# Mutating a minibinder against isopentenyl-diphosphate Delta-isomerase

The target is an archaeal isopentenyl-diphosphate Delta-isomerase.

Target sequence: MPEQEILVLVDENDNEIGTDTRENCHSGSGRRHRAYTVLLFHRSKLLLQQRSSKKLLWPGAWDVSYTSHVYPGESYQQASARKALQELDAKVGALEDVHSFVYFAPQGKNAENEFCRVMVGEFDGGVSPNPDEISAIRWASPKEVAAEVGSNPNSFTPWFRLSWEGFSRSPQSAKYGL

Starting binder sequence: QIPEEIETSEELDEAFERFMQTLEEAKKHKPDSKEGKELLAILERLLELMEEYLSRKGIPFYTAPLEELIFQ

Predicted complex (target, then binder):
């Protein structure tokens, strides 16, 4: 039977207003749905992933530690824990909310339309990247990240740049060496 | 044709929809034509309205630059 992914619909303030299929959420102007990005740190270095060449969107670009949608009935913490296991084989603990934004990106006749929460946390464990999703990882200092974003911003996903900029301005960033 | 401001979540969603409709129409014209310039102005106004609404609510808003969406 065809697999069908169900997403959580939200208004611009992240209030839940319903559900719909992933296909409908990306049709036309899109339907705004709940998503998140995660910035994982260890010893003041950020875990970056390089998107697999198999990815439809932004293949080969550098990205947040991981990102995904929230499914119906999940908290952000539960959705994050699920994806960390799937993509990194990592058991990630509690994360802190540091920023949010609305992301609207036309794609031909269709669009991405998301409310995105940015979460950050410390992770002191090994990661085992899923090669179907991730072509490479690296740990980078905030100084290295800022320099690379400044000189070569298009090598990063747009939602990475938005997440990083918002996190960098947050009070929580001082805990991670910014 | 275009409202003076967006005041509700419903009006925001209507603006996104009108933006996509206008974008598809804009792609049918040369950028320097009369029609192309008029449609570009509508797209710019819609983005301004969406940004103004979300800014009043303290919500950062992202979309790609118009020239990337229309293709020159």
């Amino acid at each position: 039977m065809p697999e069908q992914e169900i997403l959580v619909l939200v208004d611009e303030n992240d209030n839940e207003i319903g559900t719909d299929t992933r296909e409908n959420c990306h049709s036309g102007s899109g339907r705004r749905h709940r998503a998140y990005t995660v910035l994982l740190f260890h010893r003041s270095k950020l875990l970056l992933q390089q998107r697999s060449s198999k990815k439809l969107l932004w293949p080969g670009a550098w990205d947040v530690s991981y990102t995904s949608h929230v499914y119906p009935g999940e908290s952000y913490q539960q959705a994050s824990a699920r994806k960390a296991l799937q993509e990194l084989d990592a058991k990630v603990g509690a994360l802190e909310d540091v920023h949010s934004f609305v992301y609207f990106a036309p794609q031909g006749k269709n669009a991405e339309n998301e409310f995105c929460r940015v979460m950050v946390g410390e992770f002191d464990g090994g990661v085992s990247p899923n090669p179907d999703e991730i072509s490479a990882i690296r740990w980078a200092s905030p100084k290295e990240v800022a320099a690379e974003v400044g000189s070569n911003p298009n090598s990063f996903t747009p939602w990475f740049r938005l997440s990083w900029e918002g996190f960098s301005r947050s009070p929580q960033s001082a805990k991670y060496g910014l | 044709q275009i409202p003076e401001e967006i005041e509700t979540s419903e009006e925001l969603d209507e603006a996104f929809e009108r933006f996509m409709q206008t974008l598809e129409e804009a792609k049918k014209h040369k950028p320097d034509s009369k029609e192309g310039k008029e449609l570009l102005a509508i797209l710019e106004r819609l983005l301004e309205l969406m940004e103004e609404y979300l800014s009043r609510k303290g919500i950062p808003f992202y979309t790609a630059p118009l020239e990337e969406l229309i293709f020159q």

All structures and effects here are computed, not measured, and come from comparing predicted interfaces.

1. In the binder's first helix, D13 forms a salt bridge with target R32, E17 grazes target S29, and F19 rests against target F104. How do D13L, E17T and F19Y together compare with the starting binder, the initial reference? Result: The design ranks far lower and cannot be placed reliably on the target. Losing a charge pair and adding a hydroxyl near a hydrophobic ring may both contribute.

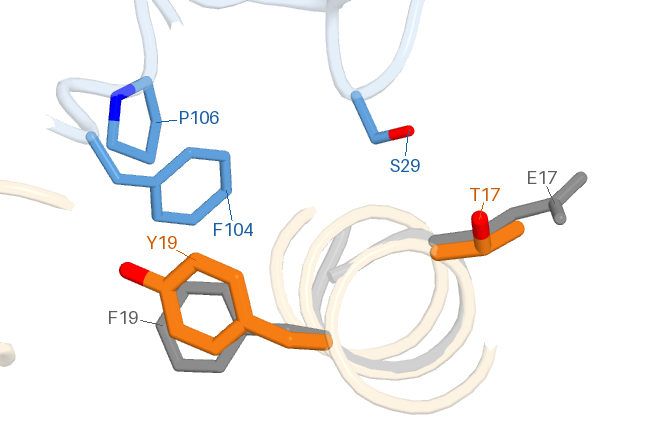
F19Y and E17T laid onto the starting pose near target S29, F104 and P106, with old side chains gray, new ones orange and target residues blue. The close-ups each come from a single predicted structure, whose polar contacts are dashed; the text goes by what most predictions agree on, which may be fewer bonds.

2. Binder M20, in the first helix, reaches target G28, S29, F104, P106, N110 and A111. Strand residue T63 touches target F104 and hydrogen-bonds to its backbone. What follows from M20T with T63M? Result: The pair is computed to be unfavorable. T20 reaches only target S29, M63 touches F104 without the hydrogen bond, and binder E24 and L54 lose target K109 and V102, respectively. Threonine is probably too short to fill methionine's space.

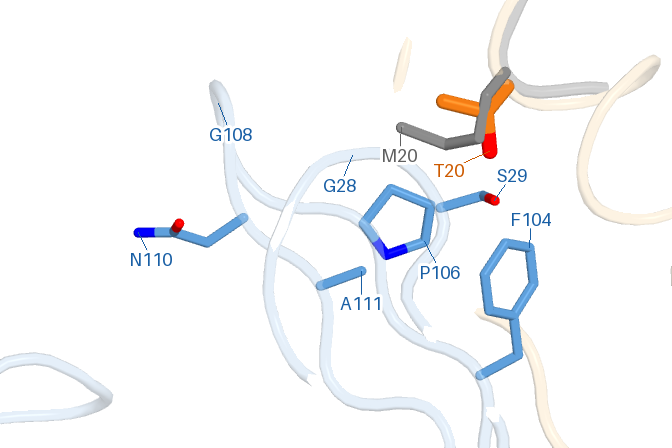
M20T beside target G28, S29, F104, P106, N110 and A111.

3. Binder F16, in the first helix, contacts target F104 and N113, while T63 bonds to the F104 backbone. What if F16L is combined with T63G? Result: The design comes out ahead in the prediction and becomes the reference. L16 retains F104 but not N113, and G63 only skims F104. Binder A64 gains a backbone hydrogen bond with target F104 and contact with A105. Glycine's flexibility may let the strand pairing extend, compensating for the lost threonine bond, though neither mutation is isolated.

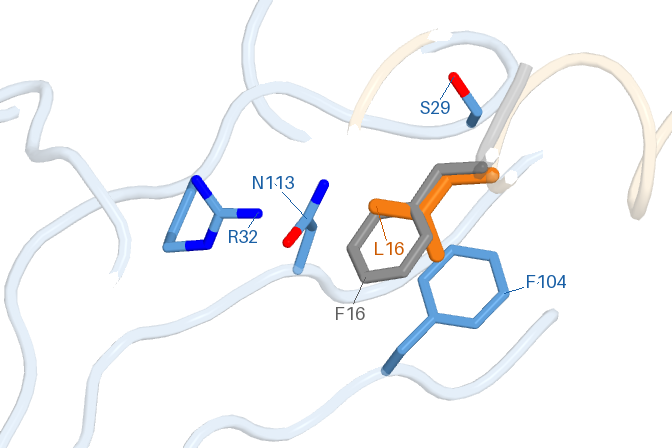
F16L near target S29, R32, F104 and N113.

4. Binder S9, in the first helix, hydrogen-bonds to target E12. Loop residue P60 touches target F101 and pairs with the V102 backbone, and third-helix L69 meets target P106. How do S9E, P60T and L69I fare? Result: They give a predicted loss. T60 and I69 preserve their contacts, and binder I59 gains target F101. E9 lies against target D11 and E12 and forms a salt bridge with R32, which binder D13 loses. Repulsion between E9 and target E12 is a plausible cause.

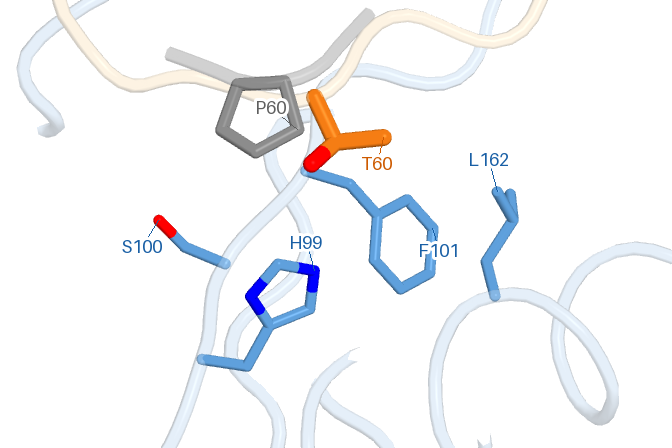
P60T near target H99, S100, F101 and L162.

5. Along the binder's first helix, S9 bonds to target E12, while L16 and F19 both lean on target F104. What is the effect of S9H, L16R and F19L? Result: The predicted loss is large, and no dependable complex emerges. Arginine would bring charge into a hydrophobic contact, and the other mutations may compound the problem.

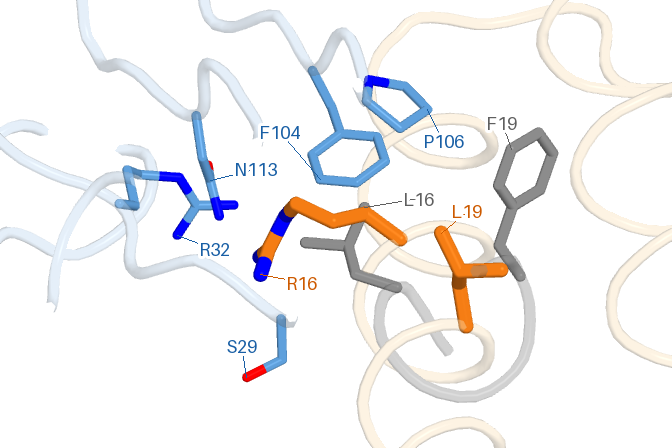
L16R and F19L near target R32, F104, P106 and N113.

6. Binder Y53, in the second helix, touches and hydrogen-bonds to target E12. Strand residue Y62 pairs with the backbone of target V102 and F104 and contacts Y103, P158 and L162. What happens when Y53F and Y62F remove both hydroxyls? Result: The design ranks lower. F62 keeps the same contacts and binder F19 gains target P106, but F53 touches E12 without bonding to it. That missing hydrogen bond may account for part of the loss.

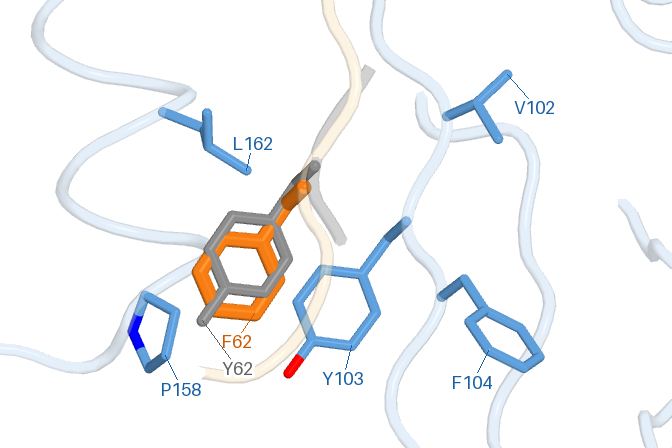
Y62F among target V102, Y103, F104, P158 and L162.

7. Target E12 is flanked by binder L12 in the first helix, K57 in the second, which forms a salt bridge with it, and loop residue I59, which also touches target V102. Where do L12A, K57N and I59L leave the design? Result: It comes out far behind in the prediction, with its position on the target uncertain. Removing the positive charge while trimming a neighbor probably leaves target E12 poorly accommodated.

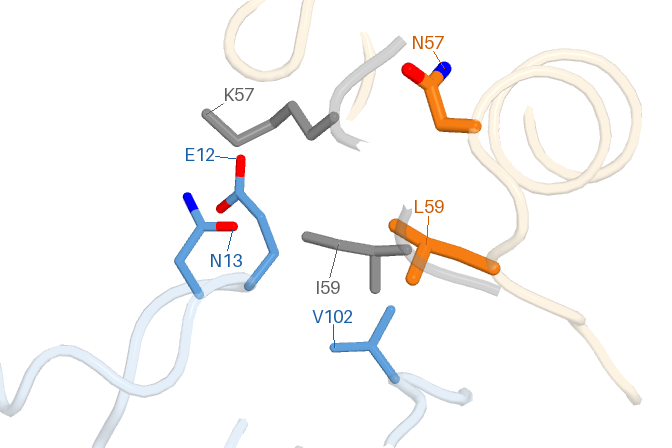
I59L and K57N near target E12, N13 and V102.

8. In the binder's first helix, L16 and F19 contact target F104, and E24 brushes target G108 and K109. How does the combination L16F, F19L and E24D compare? Result: It is computed to be strongly unfavorable and yields no trustworthy binding mode. F16 was tolerated in the starting binder, so suspicion falls more on the other mutations, particularly F19L, which design 5 also carries.

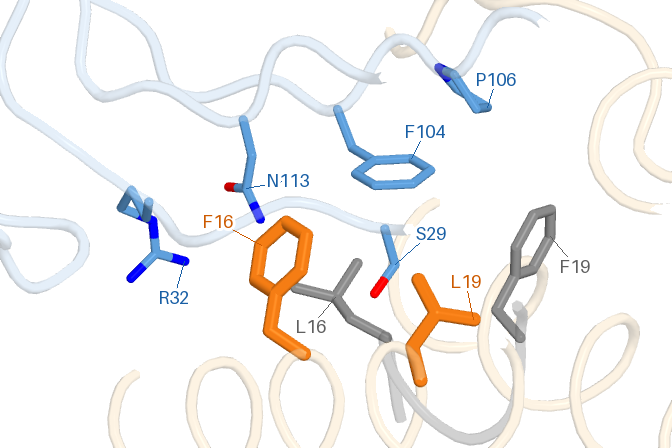
L16F and F19L near target S29, F104, P106 and N113.

9. Binder Y62 lies along the target strand and reaches P158 and L162, whereas E68, in the third helix, has no consistent target partner. What does Y62F do alongside E68H? Result: The design comes out behind in the prediction. F62 retains its contacts, H68 grazes target L57, and binder K27 gains a hydrogen bond to the target G108 backbone. These contacts do not explain the loss. Design 6 shares Y62F, hinting that the hydroxyl matters.

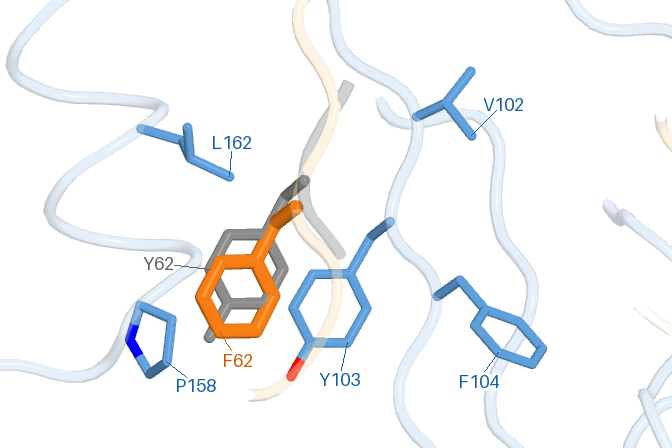
Y62F with target Y103, P158 and L162 nearby.

10. Binder L54, in the second helix, sits against target E12 and V102, and L69, in the third, against target P106. What comes of L54N with L69E? Result: The design ranks much lower, and the prediction cannot settle on a complex. Both mutations put polar groups against nonpolar target side chains, where shedding water is probably costly.

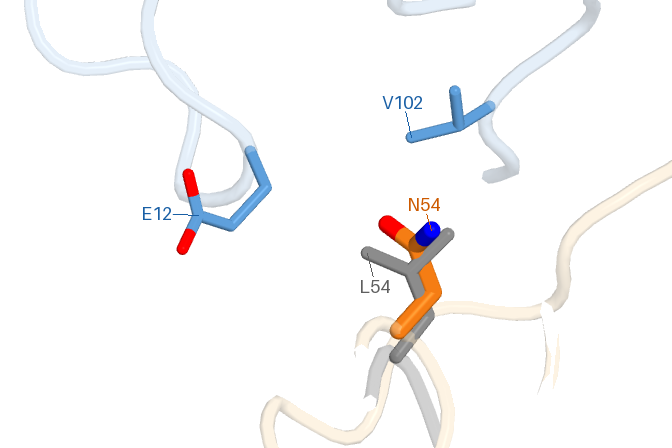
L54N beside target E12 and V102.

11. Binder L23, in the first helix, meets target P106, and loop residue I59 meets target E12 and V102. How do the hydrophobic swaps L23F and I59M perform? Result: They bring a large predicted loss, with no credible placement. Shape may matter here: phenylalanine is bulkier than leucine, and methionine lacks isoleucine's branch near the backbone.

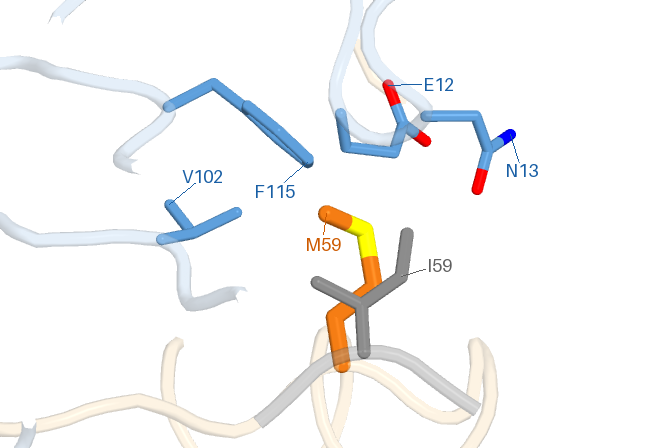
I59M near target E12, N13, V102 and F115.

12. Binder L47 and M50, in the second helix, have no lasting target contacts, while P60 touches target F101 and pairs with V102. What do L47F, M50I and P60T change? Result: The set is computed to be favorable and becomes the reference. F47 reaches target F104, I50 stays off the interface, and T60 adds a hydrogen bond to target H99. Binder F19 gains target P106, and I59 gains F101. The added ring plausibly completes the hydrophobic cover around F104. P60T also appeared in design 4, so it does not guarantee a gain.

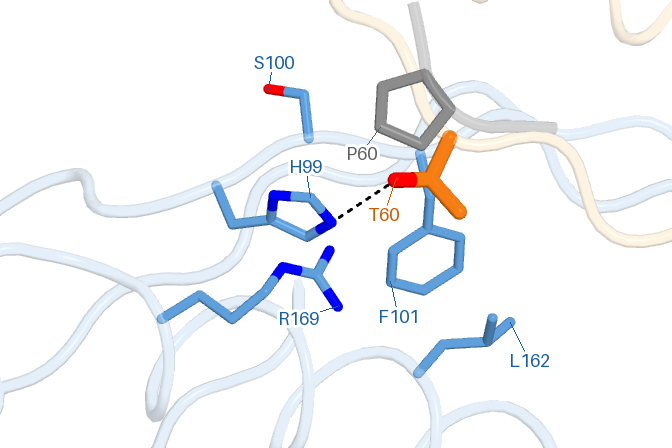
P60T near target H99, F101, L162 and R169.

13. Binder L16 touches target F104, and Y62 pairs with the target strand while contacting Y103, P158 and L162. What is the outcome of L16I with Y62K? Result: The design falls far behind in the prediction. I16 still meets F104, but K62 keeps only L162 and loses its backbone bonds, and binder A64 lets go of target F104 and A105. The aromatic ring probably holds the paired strands in place.

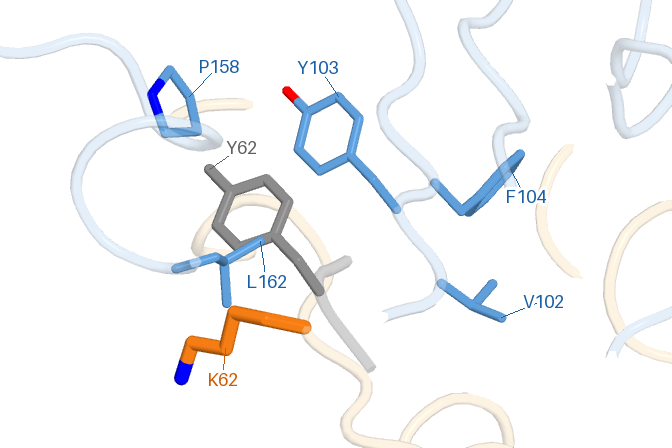
Y62K among target V102, Y103, F104, P158 and L162.

14. Binder M20 nestles among target residues including S29, F104 and P106. K57 forms a salt bridge with target E12 and hydrogen-bonds to N13, and T60 contacts target H99, F101 and V102. How do M20Y, K57D and T60G rank? Result: They rank far lower, leaving the binding mode unresolved. Aspartate could repel target E12, tyrosine could crowd methionine's site, and glycine could loosen the loop.

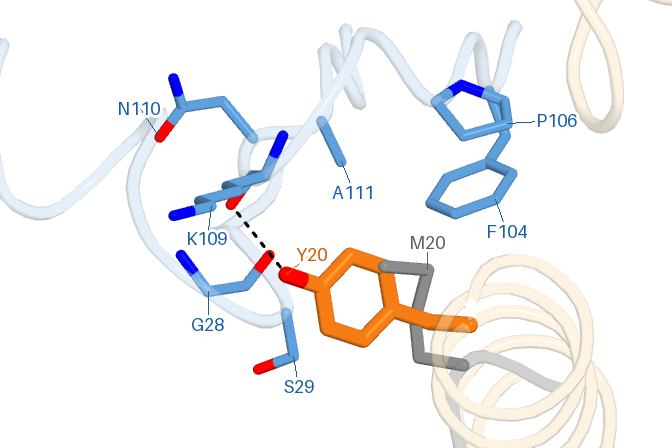
M20Y near target G28, S29, F104, P106, N110 and A111.

15. Binder loop residue I59 contacts target E12, F101 and V102. In the third helix, L66 has no regular target partner and L69 touches target P106. What is the effect of I59V, L66I and L69I? Result: They give a predicted gain and are kept. V59 touches only V102, I66 stays off the interface, and I69 retains P106. Binder F19 loses target P106, and T60 loses its H99 bond. The contacts do not explain the gain, although valine, unlike the leucine and methionine tried at 59, preserves isoleucine's branching near the backbone.

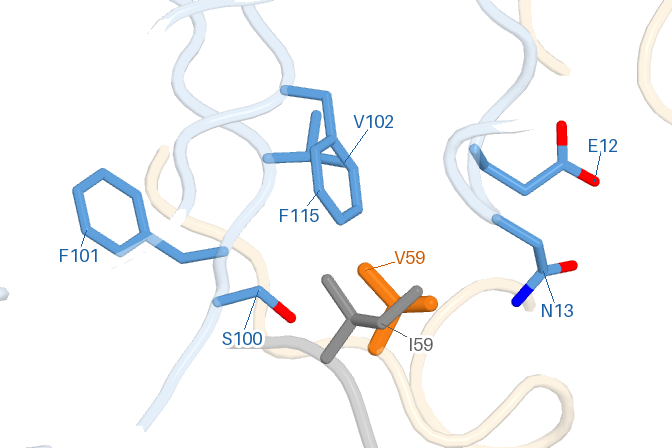
I59V near target E12, F101, V102 and F115.

Design 15 is the best overall and ranks far above the starting binder, with a confidently predicted interface. It carries F16L, L47F, M50I, I59V, P60T, T63G, L66I and L69I.

Final binder sequence: QIPEEIETSEELDEALERFMQTLEEAKKHKPDSKEGKELLAILERLFELIEEYLSRKGVTFYGAPIEEIIFQ

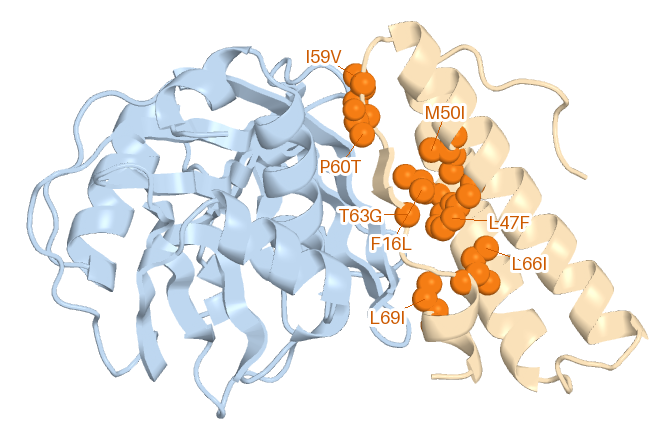
The final complex, with the target pale blue, the binder pale orange and side chains that differ from the start as orange spheres.

What does this target want from a binder? Because mutations came in groups, individual preferences are inferences. The predictions favor backbone pairing with target V102 and F104 through binder positions 60, 62 and 64, with tyrosine at 62 reaching target Y103, P158 and L162, and glycine at 63. They favor hydrophobic cover for target F104 from binder L16, F19, M20, F47 and F61, for V102 from L54 and V59, and for P106 from M20, L23 and I69. Target E12 is best matched by hydrogen-bond donors at binder 9 and 53 and lysine at 57, while target R32 pairs with binder D13.

The predictions argue against acidic residues near target E12, polar or charged residues at binder 16, 54, 62 and 69, replacing F19 or M20, and added bulk at 23.